# Side-chain replacements in a minibinder against RecX

The target is the regulatory protein RecX from Neisseriales.

Target sequence: MHKKPELNLRAKALDFLSRRDYSYLELFNKLSNYTDDEIAIRSVLDEMVSKNFLNEERYIEAFINSKSRKFGSKKIRYLLGSKVSNSDLIDDIYNKAEINELQIACQQLIKKYPSPPQDSKERAKYLRFLLNRGFSYEIINQALSQAYEA

Starting minibinder sequence: MSEKRRKLKEKIERRAKRLFRIPQIIQELMKALFKDPDGNGAENKKEIKAILKQPKRRRKRLIKKLKKLKKLLKQ

Folding the sequences together gives this model.
């Protein structure tokens, strides 16, 4: 039978935050493994926000930078929506990031399919692959026309 | 500047930003060690000391990784 006093909850939060950035909701869920006391969890998290150890702007930046190596903006925004409720903040940070989605889409396309599509069926297959990665039709069409140029 | 060198610079920058915050986190954990609220302090101190080992290890590993990455960048 183990007791987990509020002081240990704070130390657990600091340990998590030394590993990487978290969203408020993610860290709430992590701390819920140690206690059912939601008031104590929120008190700890609010302190972490006030001390800038928990910062959703940094979390969103790190998430976008990590995921944009493989995924387009539609999928990244969808995934972030489950972790951060402030959609305006997501939009603001995404617009500042200056991600070259076309370059990434071209790289992902060539990695999966080393040769250009030979007919309309293959083109549709390549298009669906990039759609599943979250790229827009505009980006996909540009990637299909540009990725295989010699 | 090659794509590999640009990615290496990004790795260095992300790790440097984390390294800036870890000493502040260690300081907060150390403050918790020296607060002695009511009778529960011995059990709390033992757990906090165990928790404190991880950020100190991460700081050392991060410094070592940064030195390695910066050497690679200079090649």
């Amino acid at each position: 039978m183990h007791k987990k006093p509020e002081l240990n909850l704070r130390a657990k939060a600091l340990d998590f935050l030394s590993r990487r950035d978290y969203s408020y909701l993610e860290l709430f869920n992590k701390l819920s493994n140690y206690t059912d006391d939601e008031i104590a969890i929120r008190s700890v998290l609010d302190e972490m926000v006030s001390k800038n150890f928990l910062n959703e702007e940094r979390y969103i930046e790190a998430f976008i930078n990590s995921k944009s190596r493989k995924f387009g903006s539609k999928k990244i925004r969808y995934l972030l929506g489950s972790k951060v409720s402030n959609s305006d903040l997501i939009d603001d940070i995404y617009n500042k990031a200056e991600i070259n989605e076309l370059q990434i889409a071209c790289q992902q396309l060539i990695k999966k399919y080393p040769s250009p599509p030979q007919d309309s069926k293959e083109r549709a297959k390549y298009l669906r692959f990039l759609l599943n990665r979250g790229f827009s039709y505009e980006i996909i069409n540009q990637a299909l026309s540009q990725a295989y140029e010699a | 500047m090659s794509e590999k060198r640009r990615k290496l610079k990004e790795k260095i920058e992300r790790r440097a930003k984390r390294l800036f915050r870890i000493p502040q986190i260690i300081q907060e954990l150390m403050k918790a060690l020296f607060k002695d609220p009511d009778g529960n302090g011995a059990e709390n101190k033992k757990e906090i000391k165990a928790i404190l080992k991880q950020p100190k290890r991460r700081r050392k590993r991060l410094i070592k990784k940064l030195k390695k990455l910066k050497k690679l960048l200079k090649q």

All structures and outcomes described here rest on prediction rather than measurement.

## The first helix and its polar partners

The binder mutant R21->T/Q24->R has a looser predicted grip on the target than the starting design, which remains the current lead. On the first helix, binder R21 forms a salt bridge with target D21 and lies against target R58, while binder Q24 rests on target F53. Threonine cannot make that salt bridge, which may contribute, but the mutant has no reliable pose in which to check.

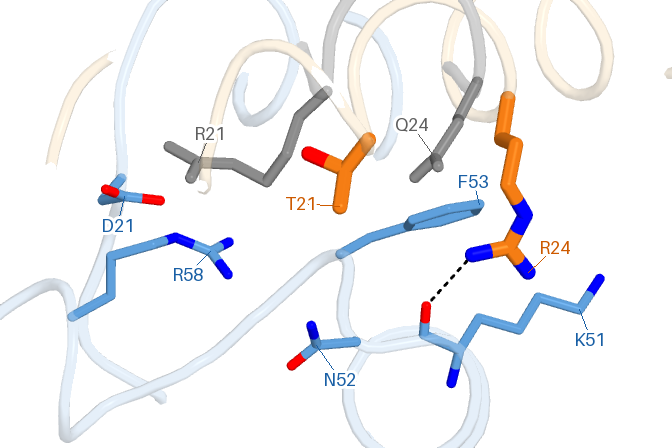
R21->T/Q24->R near target D21, F53 and R58, with old side chains in gray, new ones in orange and target residues in blue. Here and below, any dashes link polar atoms that lie close in one sampled model; only those that persist from model to model count as bonds in the text.

On this prediction, R18->N/E28->F would make binding much weaker. Binder R18 donates a hydrogen bond to the backbone of target R19, and binder E28 pairs with target R10 and K51. One replacement shortens a donor and the other removes a charge; with the mutant's placement uncertain, either could be responsible.

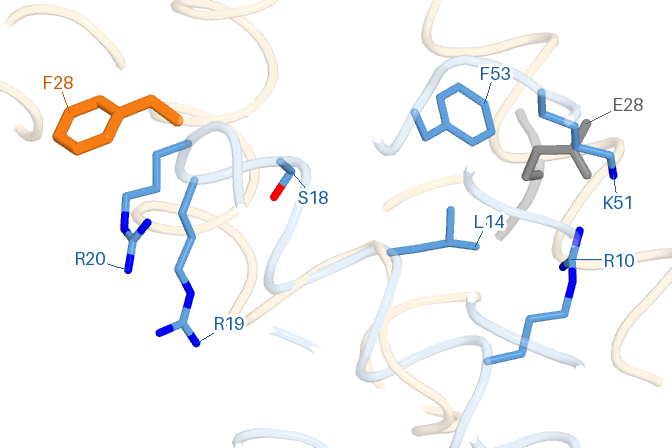
E28->F, overlaid on the earlier pose, with target R10, L14, K51 and F53.

The computed affinity of E3->A/R21->A, set against the current lead, comes out behind. Binder E3 has no steady partner, whereas alanine at position 21 gives up the salt bridge to target D21. That loss seems the likelier cause, although no dependable complex emerges.

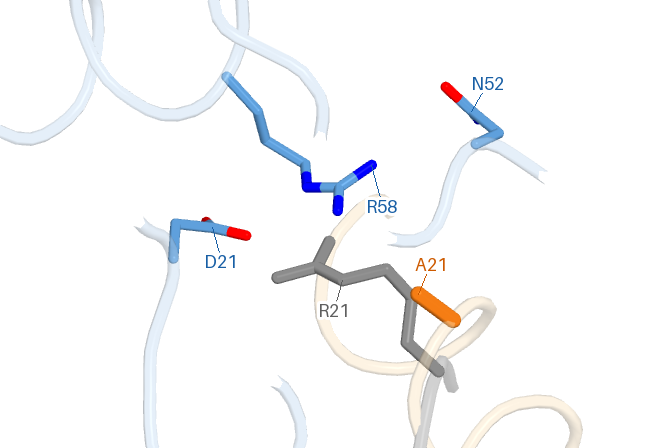
R21->A beside target D21, N52 and R58.

If E28->Y/R58->H goes ahead, the current lead is expected to be the far better binder. Binder R58, on the second helix, pairs with target D15 and hydrogen-bonds to target S18. Tyrosine and a mostly neutral histidine would remove salt bridges from both helices at once, perhaps explaining why the mutant finds no clear position.

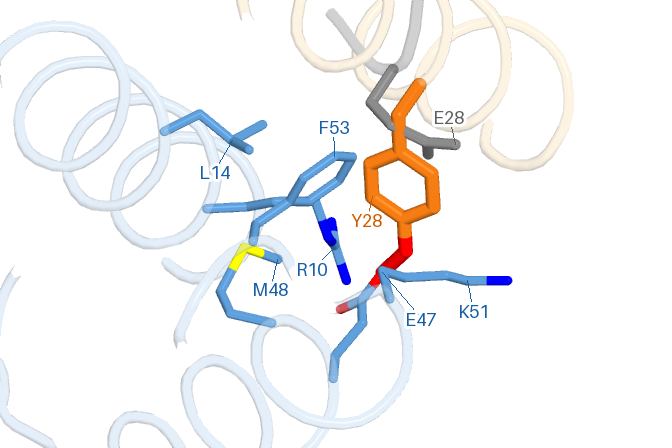
E28->Y among target R10, L14, K51 and F53.

The modelled grip of R14->Y/R58->Y is about as tight as before. Binder R14 lies near the like charge of target R69, whereas Y14 hydrogen-bonds to target D21 and touches target A62. Binder Y58 loses the salt bridge to target D15 but lies against target S18 and R19. The pose shifts and other contacts are exchanged, so gains may offset losses. Neither tyrosine is kept.

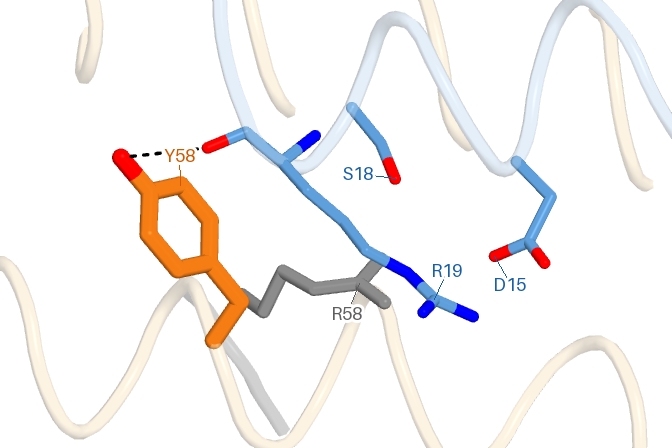
R58->Y beside target D15, S18 and R19.

According to the prediction, I22->A/E28->L would weaken binding greatly. Binder I22 only grazes target S18, while binder E28 lies across target L14, K51 and F53. Leucine could suit those nonpolar surfaces but cannot pair with target R10 or K51. This may matter here, though the pose is unresolved and the alanine could also contribute.

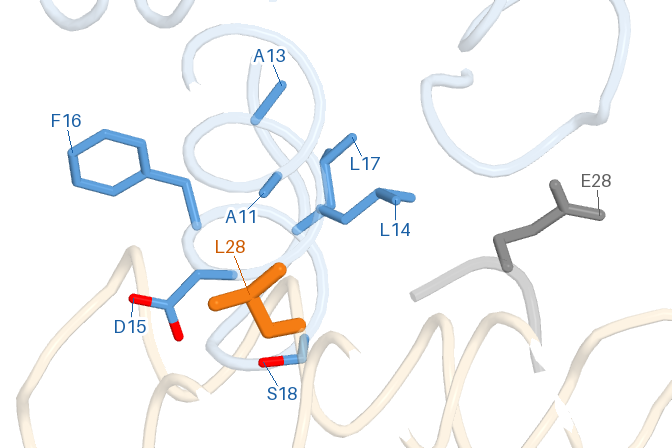
E28->L, superimposed on the earlier pose, with target A11, L14, L17 and S18.

In predicted affinity, Q24->R/E28->F falls far behind the current lead. Both original side chains touch target F53 from adjacent helical turns. Together the replacements add bulk and make the binder more positive opposite target R10 and K51, a plausible difficulty that cannot be confirmed without a trustworthy pose.

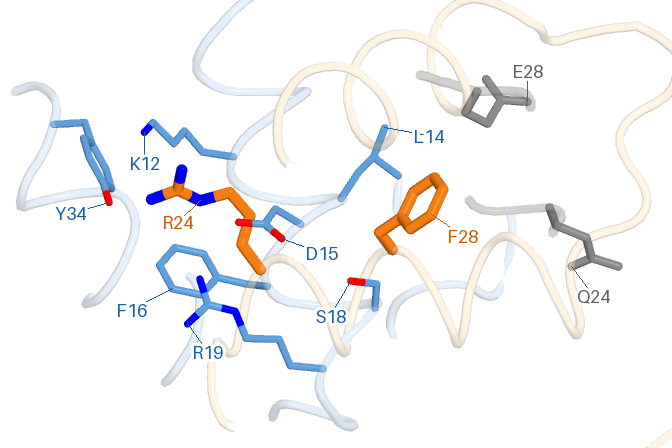
Q24->R/E28->F, laid onto the earlier pose, with target L14, D15, S18 and R19.

## The second helix and the nonpolar centre

Were E47->K/I48->F adopted, the current lead would be predicted to bind far better. Binder E47 hydrogen-bonds to target N8 and pairs with target K12, while binder I48 touches target L7. Lysine reverses a complementary charge and phenylalanine needs more room. The mutant cannot be placed reliably, and the two effects remain entangled.

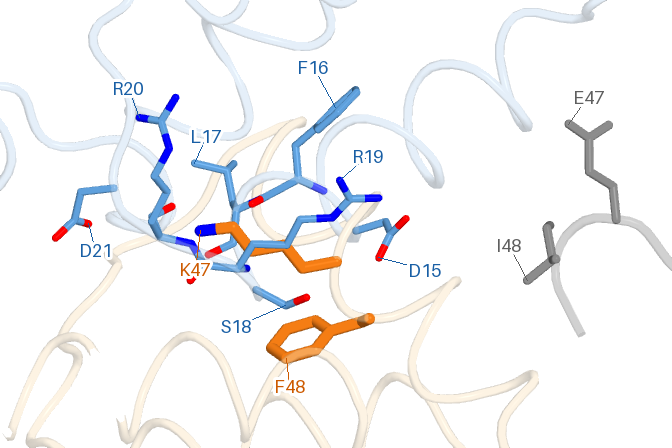
E47->K/I48->F, overlaid on the earlier pose, with target D15, S18, R19 and D21.

The N44->L/E47->A mutant has a much looser computed hold on the target. Binder N44 brushes target P5, L7 and N8, one turn from binder E47. Neither new side chain can form hydrogen bonds or salt bridges, so this edge may lose its polar attachment with nothing in return. No convincing pose is found.

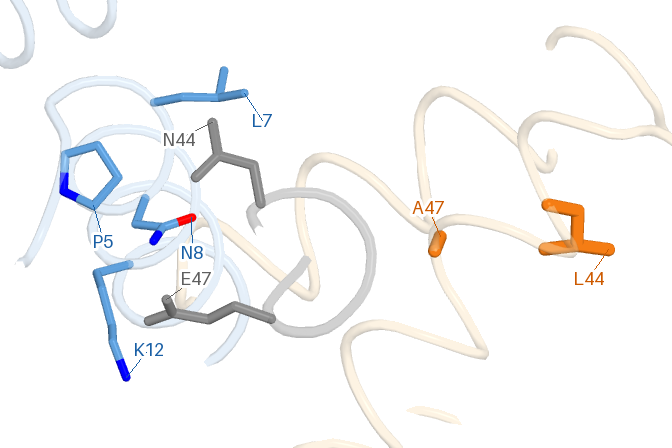
N44->L/E47->A, placed on the earlier pose, with target P5, L7, N8 and K12.

As modelled, E28->Q/I51->A would make binding much weaker. Glutamine preserves the shape of binder E28 without its charge, and alanine removes most of the side chain with which binder I51 covers target A11, K12 and D15. Lost charge pairing, lost packing or both could underlie the uncertain docking.

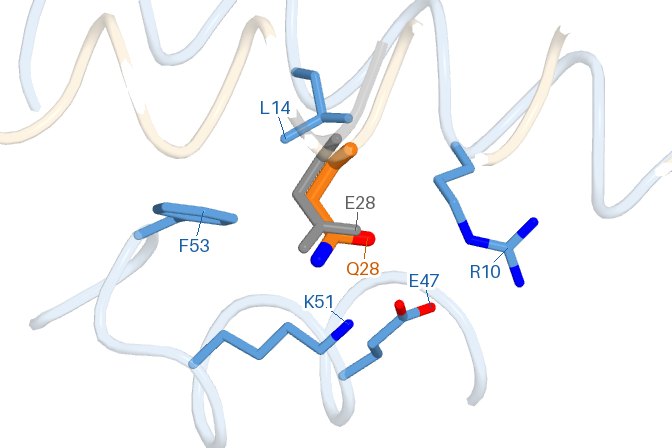
E28->Q among target R10, L14, E47, K51 and F53.

The expected affinity of N44->W/R58->Q trails that of the current lead by a wide margin. Tryptophan puts a large ring where asparagine only skims the target, and glutamine cannot reproduce the salt bridge from binder R58 to target D15. Without a dependable complex, neither can be singled out.

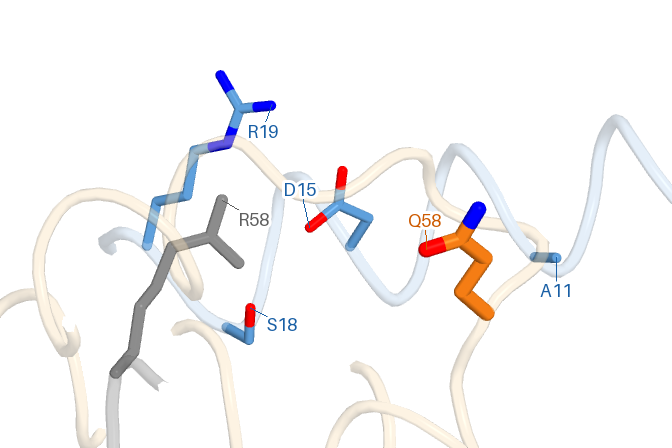
R58->Q, superimposed on the earlier pose, with target A11, D15, S18 and R19.

If I25->L/N44->E is made, the current lead is predicted to remain much the stronger binder. Binder I25 sits among target L14, L17, S18 and F53, a largely nonpolar patch. Leucine is similarly hydrophobic but branches differently and may fit less well. The new charge at binder position 44 is another candidate, and the pose is too uncertain to decide.

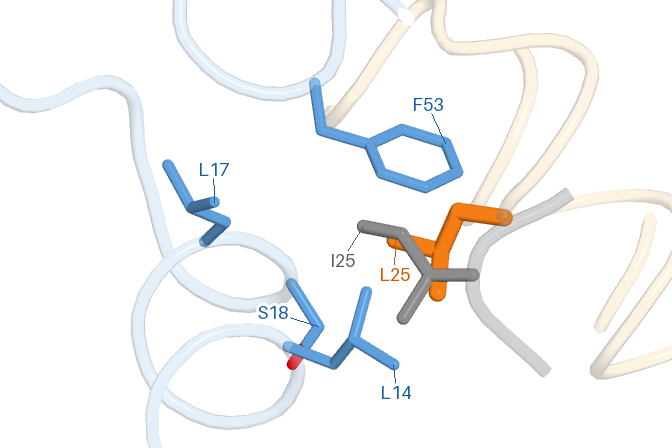
I25->L against target L14, L17, S18 and F53.

The predicted grip of E10->R/A32->M is tighter than before. Binder A32 scarcely reaches target L7, whereas the long, flexible M32 packs against target L7, R10 and A11, although binder I48 loses its own contact with target L7. Binder position 10 has no steady partner in either form. Methionine packing is therefore the more visible explanation, but the charge reversal may also help. This mutant becomes the current lead.

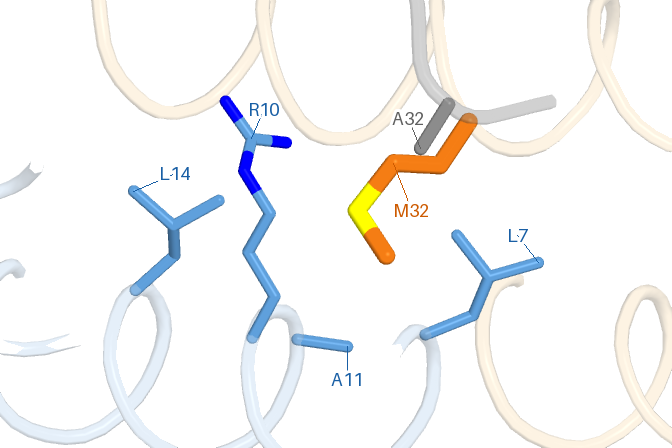
A32->M beside target L7, R10, A11 and L14.

## Around target D15, S18 and K51

On this prediction, E47->K/Q54->R would leave binding about the same. Binder K47 abandons the glutamate's bonds to target N8 and K12. Meanwhile, binder R54 turns a glancing contact with target D15 into a salt bridge, albeit near the positive target R19. One ion pair may compensate for the other, and the current lead stands.

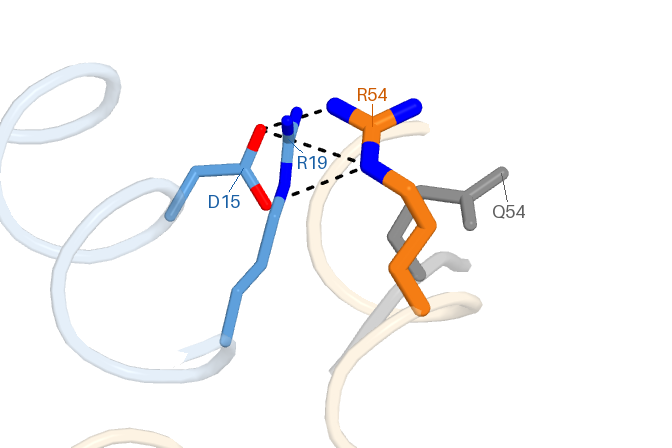
Q54->R beside target D15 and R19.

The computed affinity of Q24->R/P55->V, set against the current lead, comes out far ahead. Binder R24 keeps the contact with target F53 and adds a hydrogen bond to the backbone of target K51. Binder V55 touches target S18 as proline does, but restores a backbone amide that may steady the second helix.

Elsewhere, binder R18 and R21 gain hydrogen bonds to the backbone of target S18 and L17 respectively, while binder R21 and E28 lose some packing. The added backbone bonds may explain the gain, but Q24->R also occurs in two earlier mutants that fare worse and cannot take sole credit. Both replacements are carried forward.

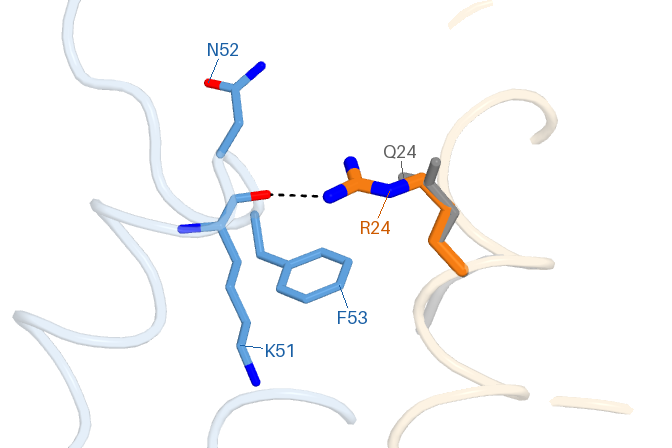
Q24->R beside target K51, N52 and F53.

Should E47->S/I51->Q go ahead, the current lead is expected to bind far better. Binder S47 loses the salt bridge to target K12 and only brushes target N8. Binder Q51 still meets target A11 and D15, but puts a polar amide where isoleucine offers hydrocarbon. An uncompensated loss of charge pairing and poorer burial are both plausible costs.

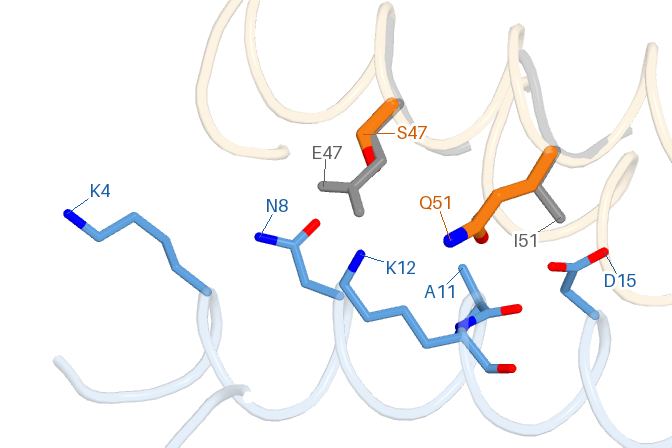
E47->S/I51->Q near target N8, A11, K12 and D15.

## The target's N-terminal edge and the F53 patch

The modelled hold of R6->K/N44->D is neither clearly tighter nor looser than before. Binder position 6 makes no steady contact either way. Where binder N44 grazes target N8, D44 hydrogen-bonds to it and touches target K4. Such peripheral polar contacts may do little more than displace water, and the mutant is not kept.

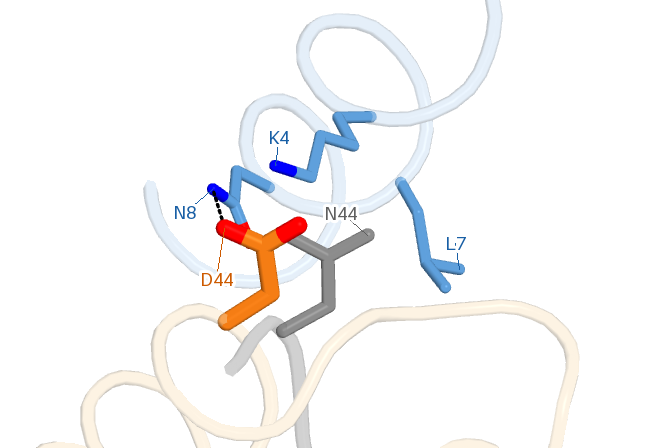
N44->D beside target K4, L7 and N8.

By prediction, E28->F/D36->E would make little difference to binding. Binder F28 gives up the salt bridges to target R10 and K51 but packs against both, along with target L14 and F53. Binder E36, in the loop, newly touches target L7, while the backbone bonds to target S18 and L17 disappear. Unlike the earlier E28->F mutants, this one holds its ground, perhaps because the rest of the interface now lets aromatic packing substitute for charge. The current lead is retained.

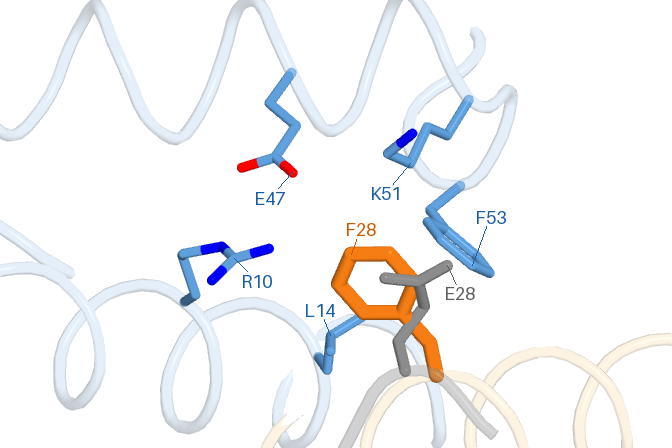
E28->F among target R10, L14, K51 and F53.

The predicted affinity of R21->T/N44->D comes out roughly even with the current lead. Binder T21 loses the bonds to target D21 and L17, but touches target F53 and escapes the like charge of target R58. Binder D44 hydrogen-bonds to target N8, while binder R18 loses some of its hold on target S18 and R19. These exchanges may balance, suggesting that binder R21 is replaceable in this setting. Neither replacement is adopted.

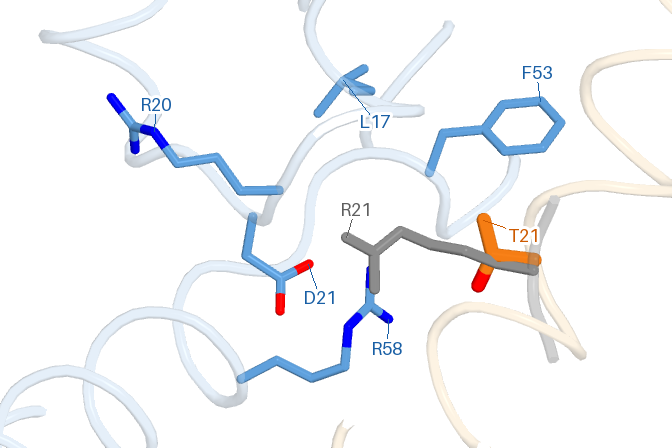
R21->T near target L17, D21, F53 and R58.

## The interface as a whole

The best design carries E10->R/Q24->R/A32->M/P55->V and is predicted to bind far better than the starting design, with a confidently modelled interface.

Final sequence: MSEKRRKLKRKIERRAKRLFRIPRIIQELMKMLFKDPDGNGAENKKEIKAILKQVKRRRKRLIKKLKKLKKLLKQ

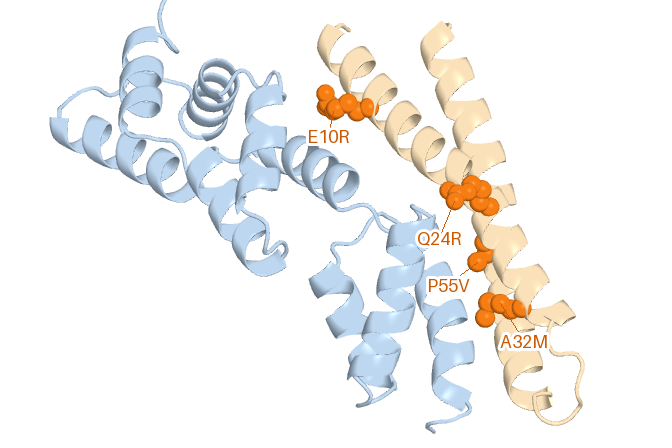
The final complex, with the target in pale blue, the binder in pale orange and the side chains that differ from the start as orange spheres.

The predictions favor a nonpolar centre in which binder I25, L29, M32 and I51 cover the surface around target A11, L14 and F53, with binder V55 against target S18. They also favor long hydrogen-bond donors on the first helix, where binder R18, R21 and R24 reach the target's backbone. Complementary charges surround this centre: binder E28 faces target R10 and K51, binder E47 faces target K12, and binder R21 and R58 face target D21 and D15 respectively.

The predictions disfavor removing those charges without supplying another contact. Each can be lost at little predicted cost in some mutant, but always alongside new packing or a new polar bond. Every mutant that alters binder I25 or I51 fares much worse, so isoleucine is the favored choice at both, while extra polar contacts from binder position 44 bring no evident gain. Because all replacements come in pairs, these preferences are firmer for the combinations than for any single side chain.